The target is a superfamily II DNA or RNA helicase from Bacteroidota, possibly a single domain of it.

Target sequence: MSDFSDWEVIDTYSTRQAVEDGFLVRVDQKISKEAGIKYPVYLTRAVWDKYVELPKDFGGVQDLDGRLWDVLFMFMFAARSCDSSTLMYKLNVVLADKGDWEPNEEVDPDLDHNRTIRLVTLKSVIQAQDFDDPSPAIFIMKPSED

Starting minibinder: MREKIGEVPKDIYFDDGEIFRTSMDVYLDDNGNYYALPSPKISHNGLPEEKRKKIKKEMIEFFKKLLKELLKQ

Backbone model:
């Protein structure tokens, strides 16, 4: 009877490695705790770069901490309304005045005259933080990401 | 899938006289469960930390009251 020792050789791609490689951004816990989230939060690079990081030459009055807080605050309420480990939620984000839309973005007809505000849909997954750490963590991504 | 069925307005008053106008959007899912979320149309961006904390506290209390009222019906 073979044992399970052969299974122990399987390589895995860890959350820690994804952060080191730049595919994930770990959120500063000061900000996530301020938004009411107890668990570690990770954003995909795609979410961070478009919806949190301020665009170059952006003339608005937004700041990075406020944009990040909006992402987390809306998640916090969505999670309180749903007990699923995967959920979709929406928030408004002020983006550059361009027609470079993605499938998860829409213009609210009532706000269309602003042209810089998009209603963004994000996906969140609650799962173990890493292969060797069963404590829960939150991963926020675009709906098209896995 | 959740379907939006209404909005309930909420005003939050700060000590400096500023008023933050928001709402709680109400949804009904396919299972008949009610959900309530702060309006995604209103941004908290640019508010100082103290105001964001007050908004969080008041919206959580508003959320709980609203869901309790919806379940009574």
């Amino acid at each position: 009877m073979s044992d399970f020792s052969d299974w122990e050789v399987i390589d895995t791609y860890s959350t820690r490695q994804a952060v080191e490689d730049g595919f994930l951004v770990r959120v500063d816990q000061k900000i996530s705790k301020e938004a009411g989230i107890k668990y570690p939060v990770y954003l995909t690079r795609a979410v961070w770069d478009k919806y949190v990081e301020l665009p170059k030459d952006f003339g608005g009055v937004q700041d990075l901490d406020g944009r990040l807080w909006d992402v987390l605050f809306m998640f916090m309420f969505a999670a309180r309304s749903c007990d699923s480990s995967t959920l979709m939620y929406k928030l408004n984000v002020v983006l550059a005045d361009k027609g470079d839309w993605e499938p998860n973005e829409e213009v609210d007809p009532d706000l269309d005259h602003n042209r810089t505000i998009r209603l963004v849909t994000l996906k969140s997954v609650i799962q173990a933080q890493d292969f060797d750490d069963p404590s829960p963590a939150i991963f926020i991504m675009k709906p098209s990401e896995d | 899938m959740r379907e939006k069925i209404g909005e309930v307005p909420k005003d939050i008053y700060f000590d400096d006289g500023e008023i933050f106008r928001t709402s709680m959007d109400v949804y009904l899912d396919d299972n008949g469960n009610y959900y309530a979320l702060p309006s995604p149309k209103i941004s908290h961006n640019g508010l100082p930390e103290e105001k964001r904390k007050k908004i969080k506290k008041e919206m959580i209390e508003f959320f709980k009251k609203l869901l309790k009222e919806l379940l009574k019906q």

All the structures and binding effects we discuss are computed rather than measured, and they may be mistaken.

We begin in the binder's first helix, changing Glu49 to Lys. The glutamate rests against the target's Glu34, putting two negative charges side by side. The mutation boosts predicted affinity for the target. Lysine forms a salt bridge with Glu34, so repulsion has probably become attraction. Although the backbone of binder Asn45 loses a hydrogen bond to target Asp70, this is the best design so far, and we keep Lys49.

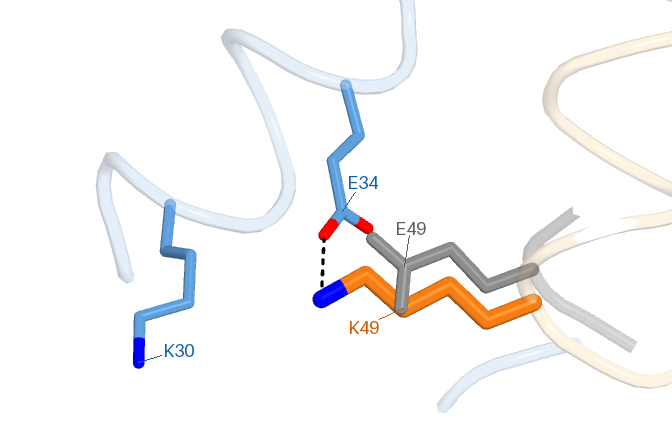
Glu49 to Lys, with the old side chain in gray, the new one in orange, and target Lys30 and Glu34 in blue. Throughout, dashed lines are the polar contacts of just the one model drawn; some don't hold up in repeat predictions, and the text doesn't count them.

Next we change Ser39 to Met in the binder's loop, where the serine only grazes target Met74. This mutant should bind far less avidly than the best design so far. No reliable binding arrangement emerges, perhaps because the loop cannot hold its shape around a long side chain.

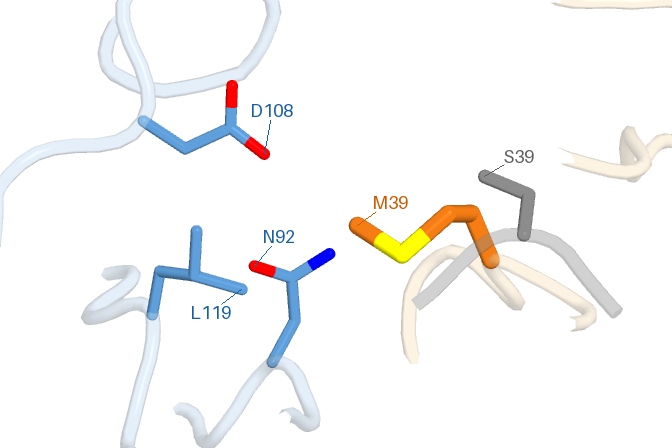
Ser39 to Met, with target Asn92, Asp108 and Leu119.

Back in the helix, we change Ile55 to Arg, at a position just within reach of target Phe73. Carrying arginine, the binder is predicted to interact much more weakly than the best design so far. Its placement becomes uncertain, and a charge may simply be unwelcome beside that aromatic ring.

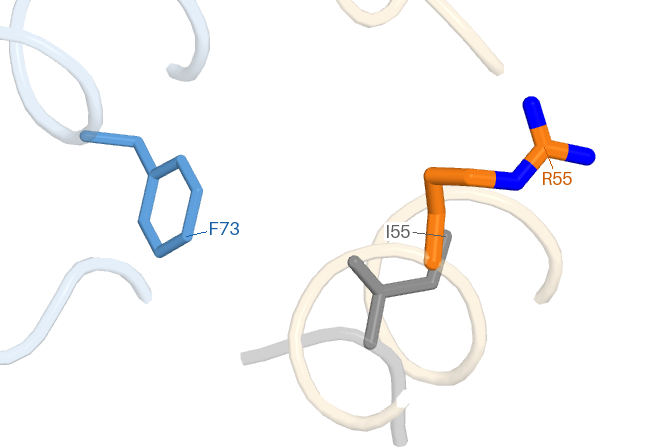
Ile55 to Arg, beside target Phe73.

One helical turn away, we change Arg52 to Gly, removing a side chain that lies against target Trp69. As a result, computed affinity falls sharply. There is no dependable complex to inspect, but glycine presumably both gives up that contact and loosens the helix.

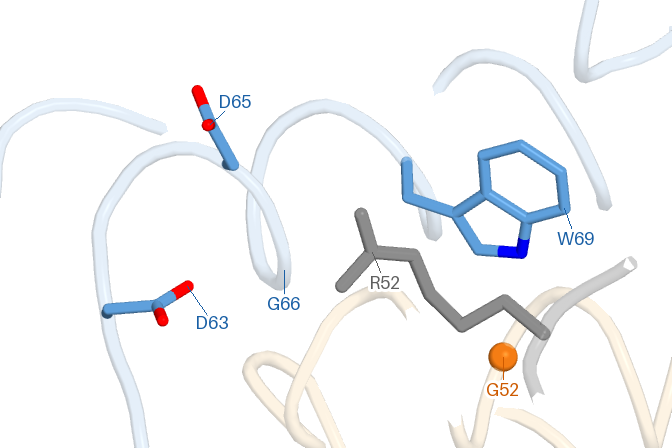
Arg52 to Gly, with target Asp63, Asp65, Gly66 and Trp69.

Now take Asn45 to Val, in the loop. The asparagine sits against target Gln62 and Gly66, and hydrogen bonds to Gln62 and the backbone of Asp63. The mutation compromises predicted affinity. Valine still meets Gln62 and Gly66 and adds target Arg67, but its side chain cannot hydrogen bond, which is the likely cost. Binder Lys41 also loses its salt bridge to target Asp108.

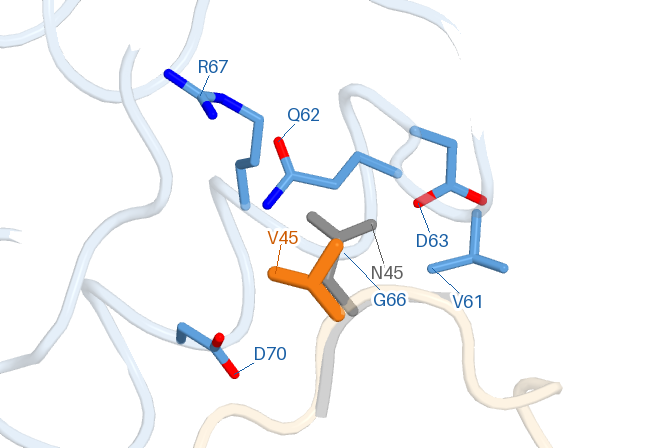
Asn45 to Val, with target Gln62, Asp63, Gly66 and Arg67.

We return to the light contact with target Phe73 and change Ile55 to Pro. The mutant is expected to bind much less avidly than the best design so far. It finds no convincing position on the target, plausibly because proline interrupts the backbone hydrogen bonding of the helix.

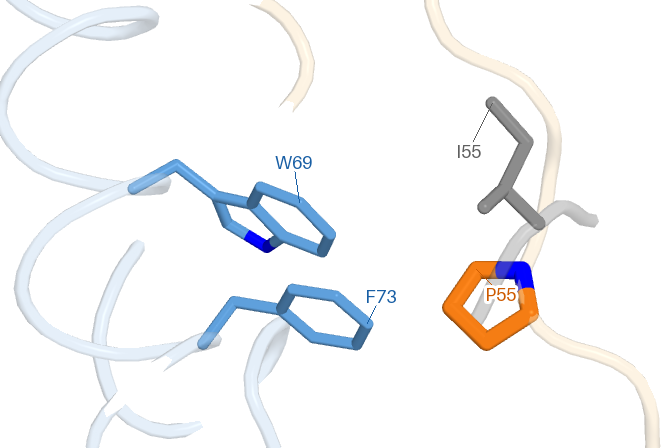
Ile55 to Pro, near target Trp69 and Phe73.

What about Pro40 to Leu? This loop proline nestles against target Lys90 and Leu119, while its backbone hydrogen bonds to that of target Asn92. With leucine, the modelled interaction is far weaker than that of the best design so far. We cannot trust the new contacts, but proline's rigid ring may be what lines the backbones up.

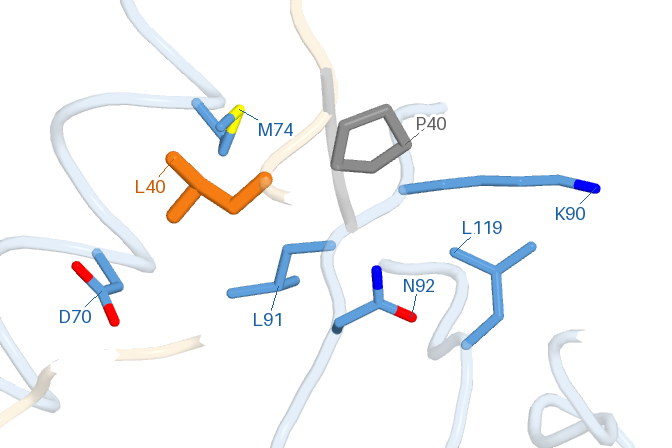
Pro40 to Leu, with target Lys90, Leu91, Asn92 and Leu119.

In the binder's third strand we change Pro38 to Val. The proline fits against a hydrophobic patch of target Phe73, Met74 and Phe77. Predicted affinity drops steeply as a result. No well-defined complex appears, which suggests that a similar size and a hydrophobic character cannot replace proline's shape.

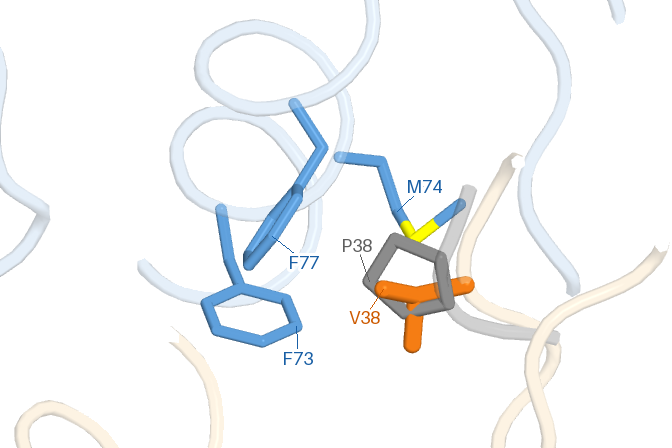
Pro38 to Val, laid onto the earlier design's pose, with target Phe73, Met74 and Phe77.

Our next design changes Ser43 to Thr, where the loop hydrogen bonds to target Asp70. The mutation greatly boosts predicted affinity. Threonine keeps that bond, and its neighbors adjust: binder Ile42 and Ile55 settle against target Phe73, and binder Asn45 gains a hydrogen bond to Asp70 while losing one to target Gln62. Binder Pro40 leaves target Lys90, and binder Lys41 loses its salt bridge to target Asp108. The added methyl group may favor a better-fitting loop shape. We carry Thr43 forward with Lys49.

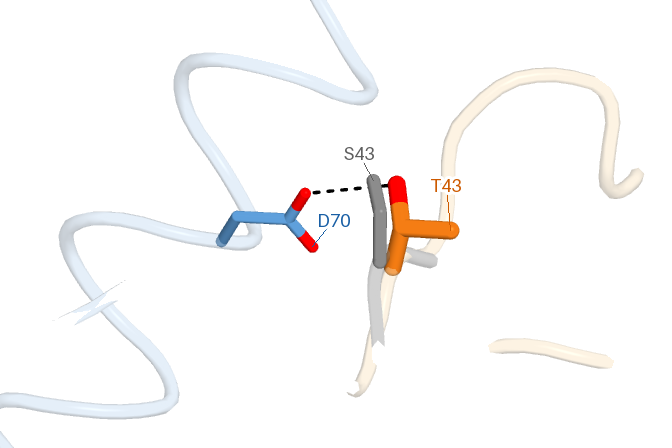
Ser43 to Thr, beside target Asp70.

Further along the loop, we change Gly46 to Ala. The glycine's backbone hydrogen bonds to target Val61 and Asp63. This mutant should bind far less avidly than the best design so far. Its bound arrangement is unresolved; the loop may need a bend that favors glycine, or lack room for a methyl group.

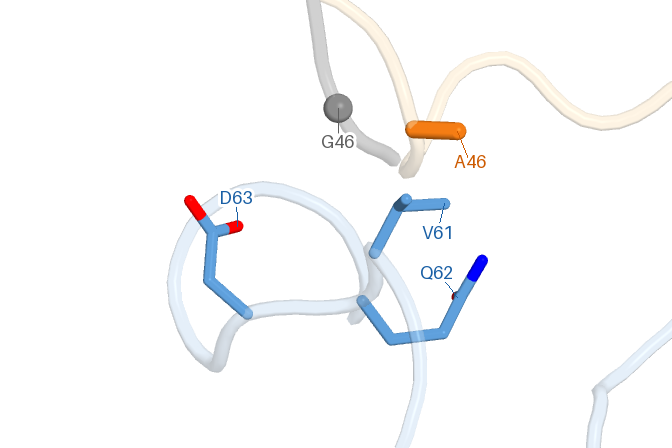
Gly46 to Ala, with target Val61, Gln62 and Asp63.

Now we change Lys53 to Leu, at a helix position touching target Glu34. Carrying leucine, the binder forms a stronger predicted interaction than the best design so far. Leucine stays against Glu34 and also reaches target Trp69, and covering that ring probably helps. The backbone of binder Pro40 gains another hydrogen bond to target Asn92 as well. Leu53 joins the changes we keep.

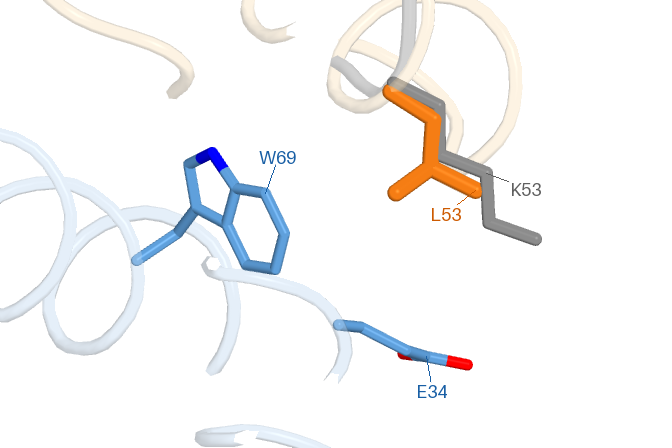
Lys53 to Leu, with target Glu34 and Trp69.

In the second strand we change Met24 to Leu, where the methionine merely brushes target Phe77. Computed affinity essentially holds. Leucine makes no consistent contact with the target, so there was probably little to lose, and we stay with methionine.

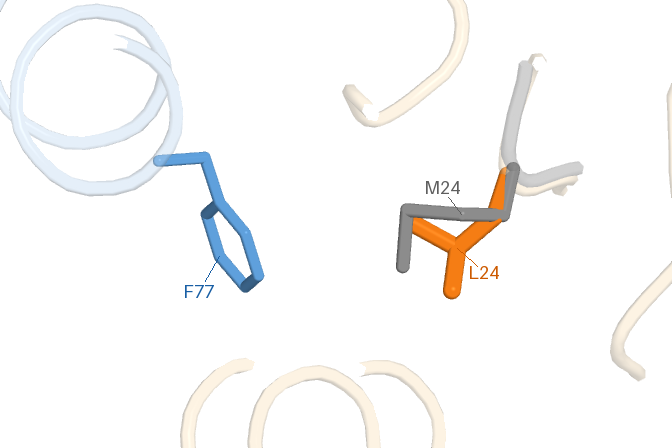
Met24 to Leu, near target Phe77.

Then comes Phe63 to Tyr, on a helix ring that leans against target Phe77 and Arg80. The mutation leaves predicted affinity about where it was. Tyrosine keeps both contacts and adds a hydrogen bond to target Ser81, while binder Pro40 loses its extra bond to target Asn92. The new bond may only repay the cost of taking a hydroxyl out of water. We retain phenylalanine.

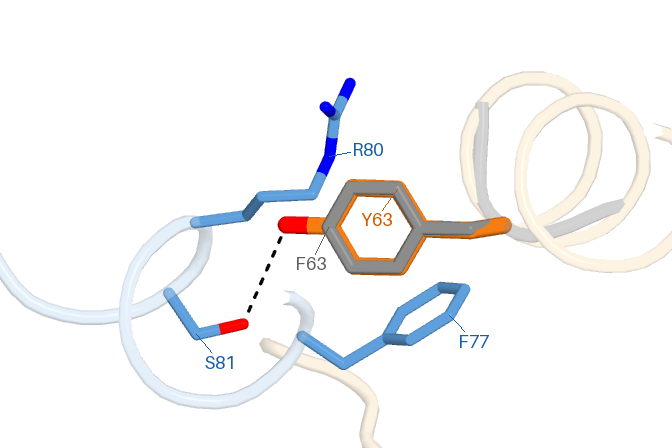
Phe63 to Tyr, with target Phe77, Arg80 and Ser81.

We revisit the strand position facing target Phe73, Met74 and Phe77, changing Pro38 to Trp. The mutant is expected to bind much less avidly than the best design so far. It cannot be placed with any certainty. Bulk may contribute, but since the small valine also fares badly, losing proline's geometry is the likelier common cause.

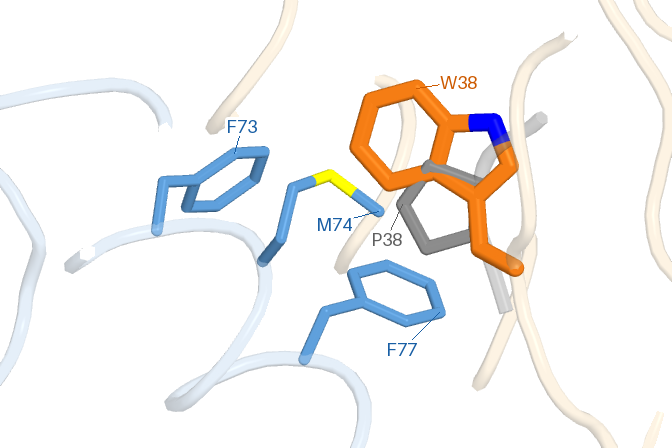
Pro38 to Trp, with target Phe73, Met74 and Phe77.

Next is Ser39 to Gln, at the loop position that skims target Met74. With glutamine, the modelled interaction is far weaker than that of the best design so far. Glutamine hardly engages Met74 either, while binder Pro40 loses its extra bond to target Asn92 and binder Lys41 leaves target Leu111. Together with the methionine result, this suggests that long side chains here disturb the loop.

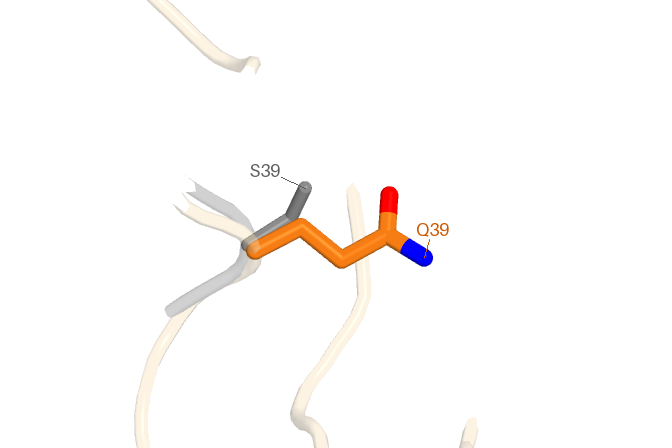
Ser39 to Gln, with no target residue close enough to be drawn.

Now we change Thr43 to Asn, replacing a loop side chain that hydrogen bonds to target Asp70. Predicted affinity stays about level. Asparagine scarcely reaches Asp70, and binder Pro40 again loses its extra bond to target Asn92. Since serine makes the Asp70 bond and asparagine does not, that bond cannot explain the preferences here. Threonine stays.

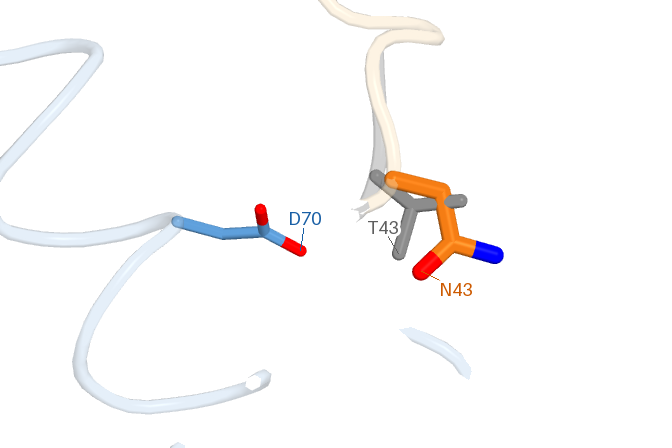
Thr43 to Asn, beside target Asp70.

Two residues along, we change Asn45 to Arg. The asparagine now touches target Gln62 and Gly66, and hydrogen bonds to Asp70 and the backbone of Asp63. The mutation severely compromises predicted affinity. Arginine makes only glancing contact with target Asp63, Asp70 and Val94. Binder Pro40 loses its extra bond to target Asn92, and binder Lys41 leaves target Leu111. Despite the acidic surroundings, arginine seems too long to reproduce asparagine's hydrogen bonds.

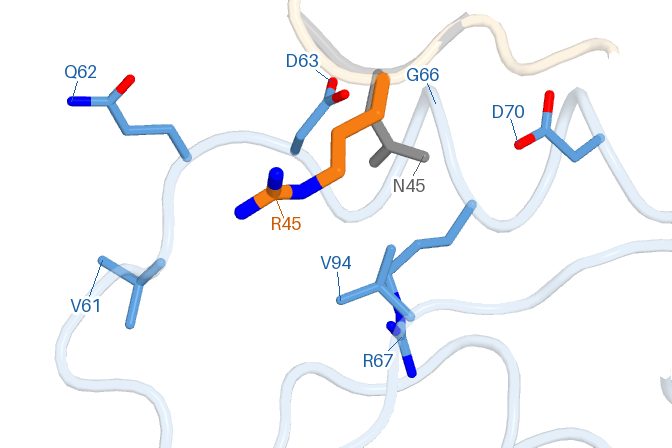
Asn45 to Arg, with target Gln62, Asp63, Gly66, Asp70 and Val94.

The best design overall combines Glu49 to Lys, Ser43 to Thr and Lys53 to Leu. It is predicted to bind far better than the starting design, with a confidently modelled interface.

Its sequence is: MREKIGEVPKDIYFDDGEIFRTSMDVYLDDNGNYYALPSPKITHNGLPKEKRLKIKKEMIEFFKKLLKELLKQ

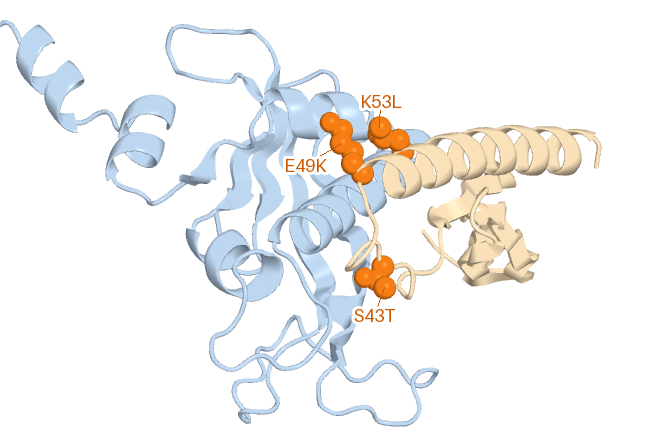
The whole final complex, with the target in pale blue, the binder in pale orange, and the side chains that differ from the start as orange spheres.

So what does this target want from a binder? The predictions favor broad, largely hydrophobic cover for its Trp69, Phe73, Met74, Met76 and Phe77. The binder supplies this through Leu37 and Pro38 in the strand, Ile42 and His44 in the loop, and Arg52, Leu53, Ile55, Lys56, Met59, Ile60 and Phe63 in the helix. At the edge of that surface, they favor a positive charge at binder position 49, facing target Glu34, and a leucine at 53 that reaches target Trp69.

Along the binder's strand and loop, the predictions favor precise shape: proline at 38 and 40, a small serine at 39, threonine or asparagine at 43, glycine at 46, and an asparagine at 45 that hydrogen bonds to target Asp63 and Asp70. They tolerate conservative changes at 24 and 63. They argue against a negative charge at 49, long side chains at 39, valine or arginine at 45, glycine at 52, and arginine or proline at 55. And as binder Ser39 shows, a residue can have almost no contact with the target and still be costly to replace in the predicted complex.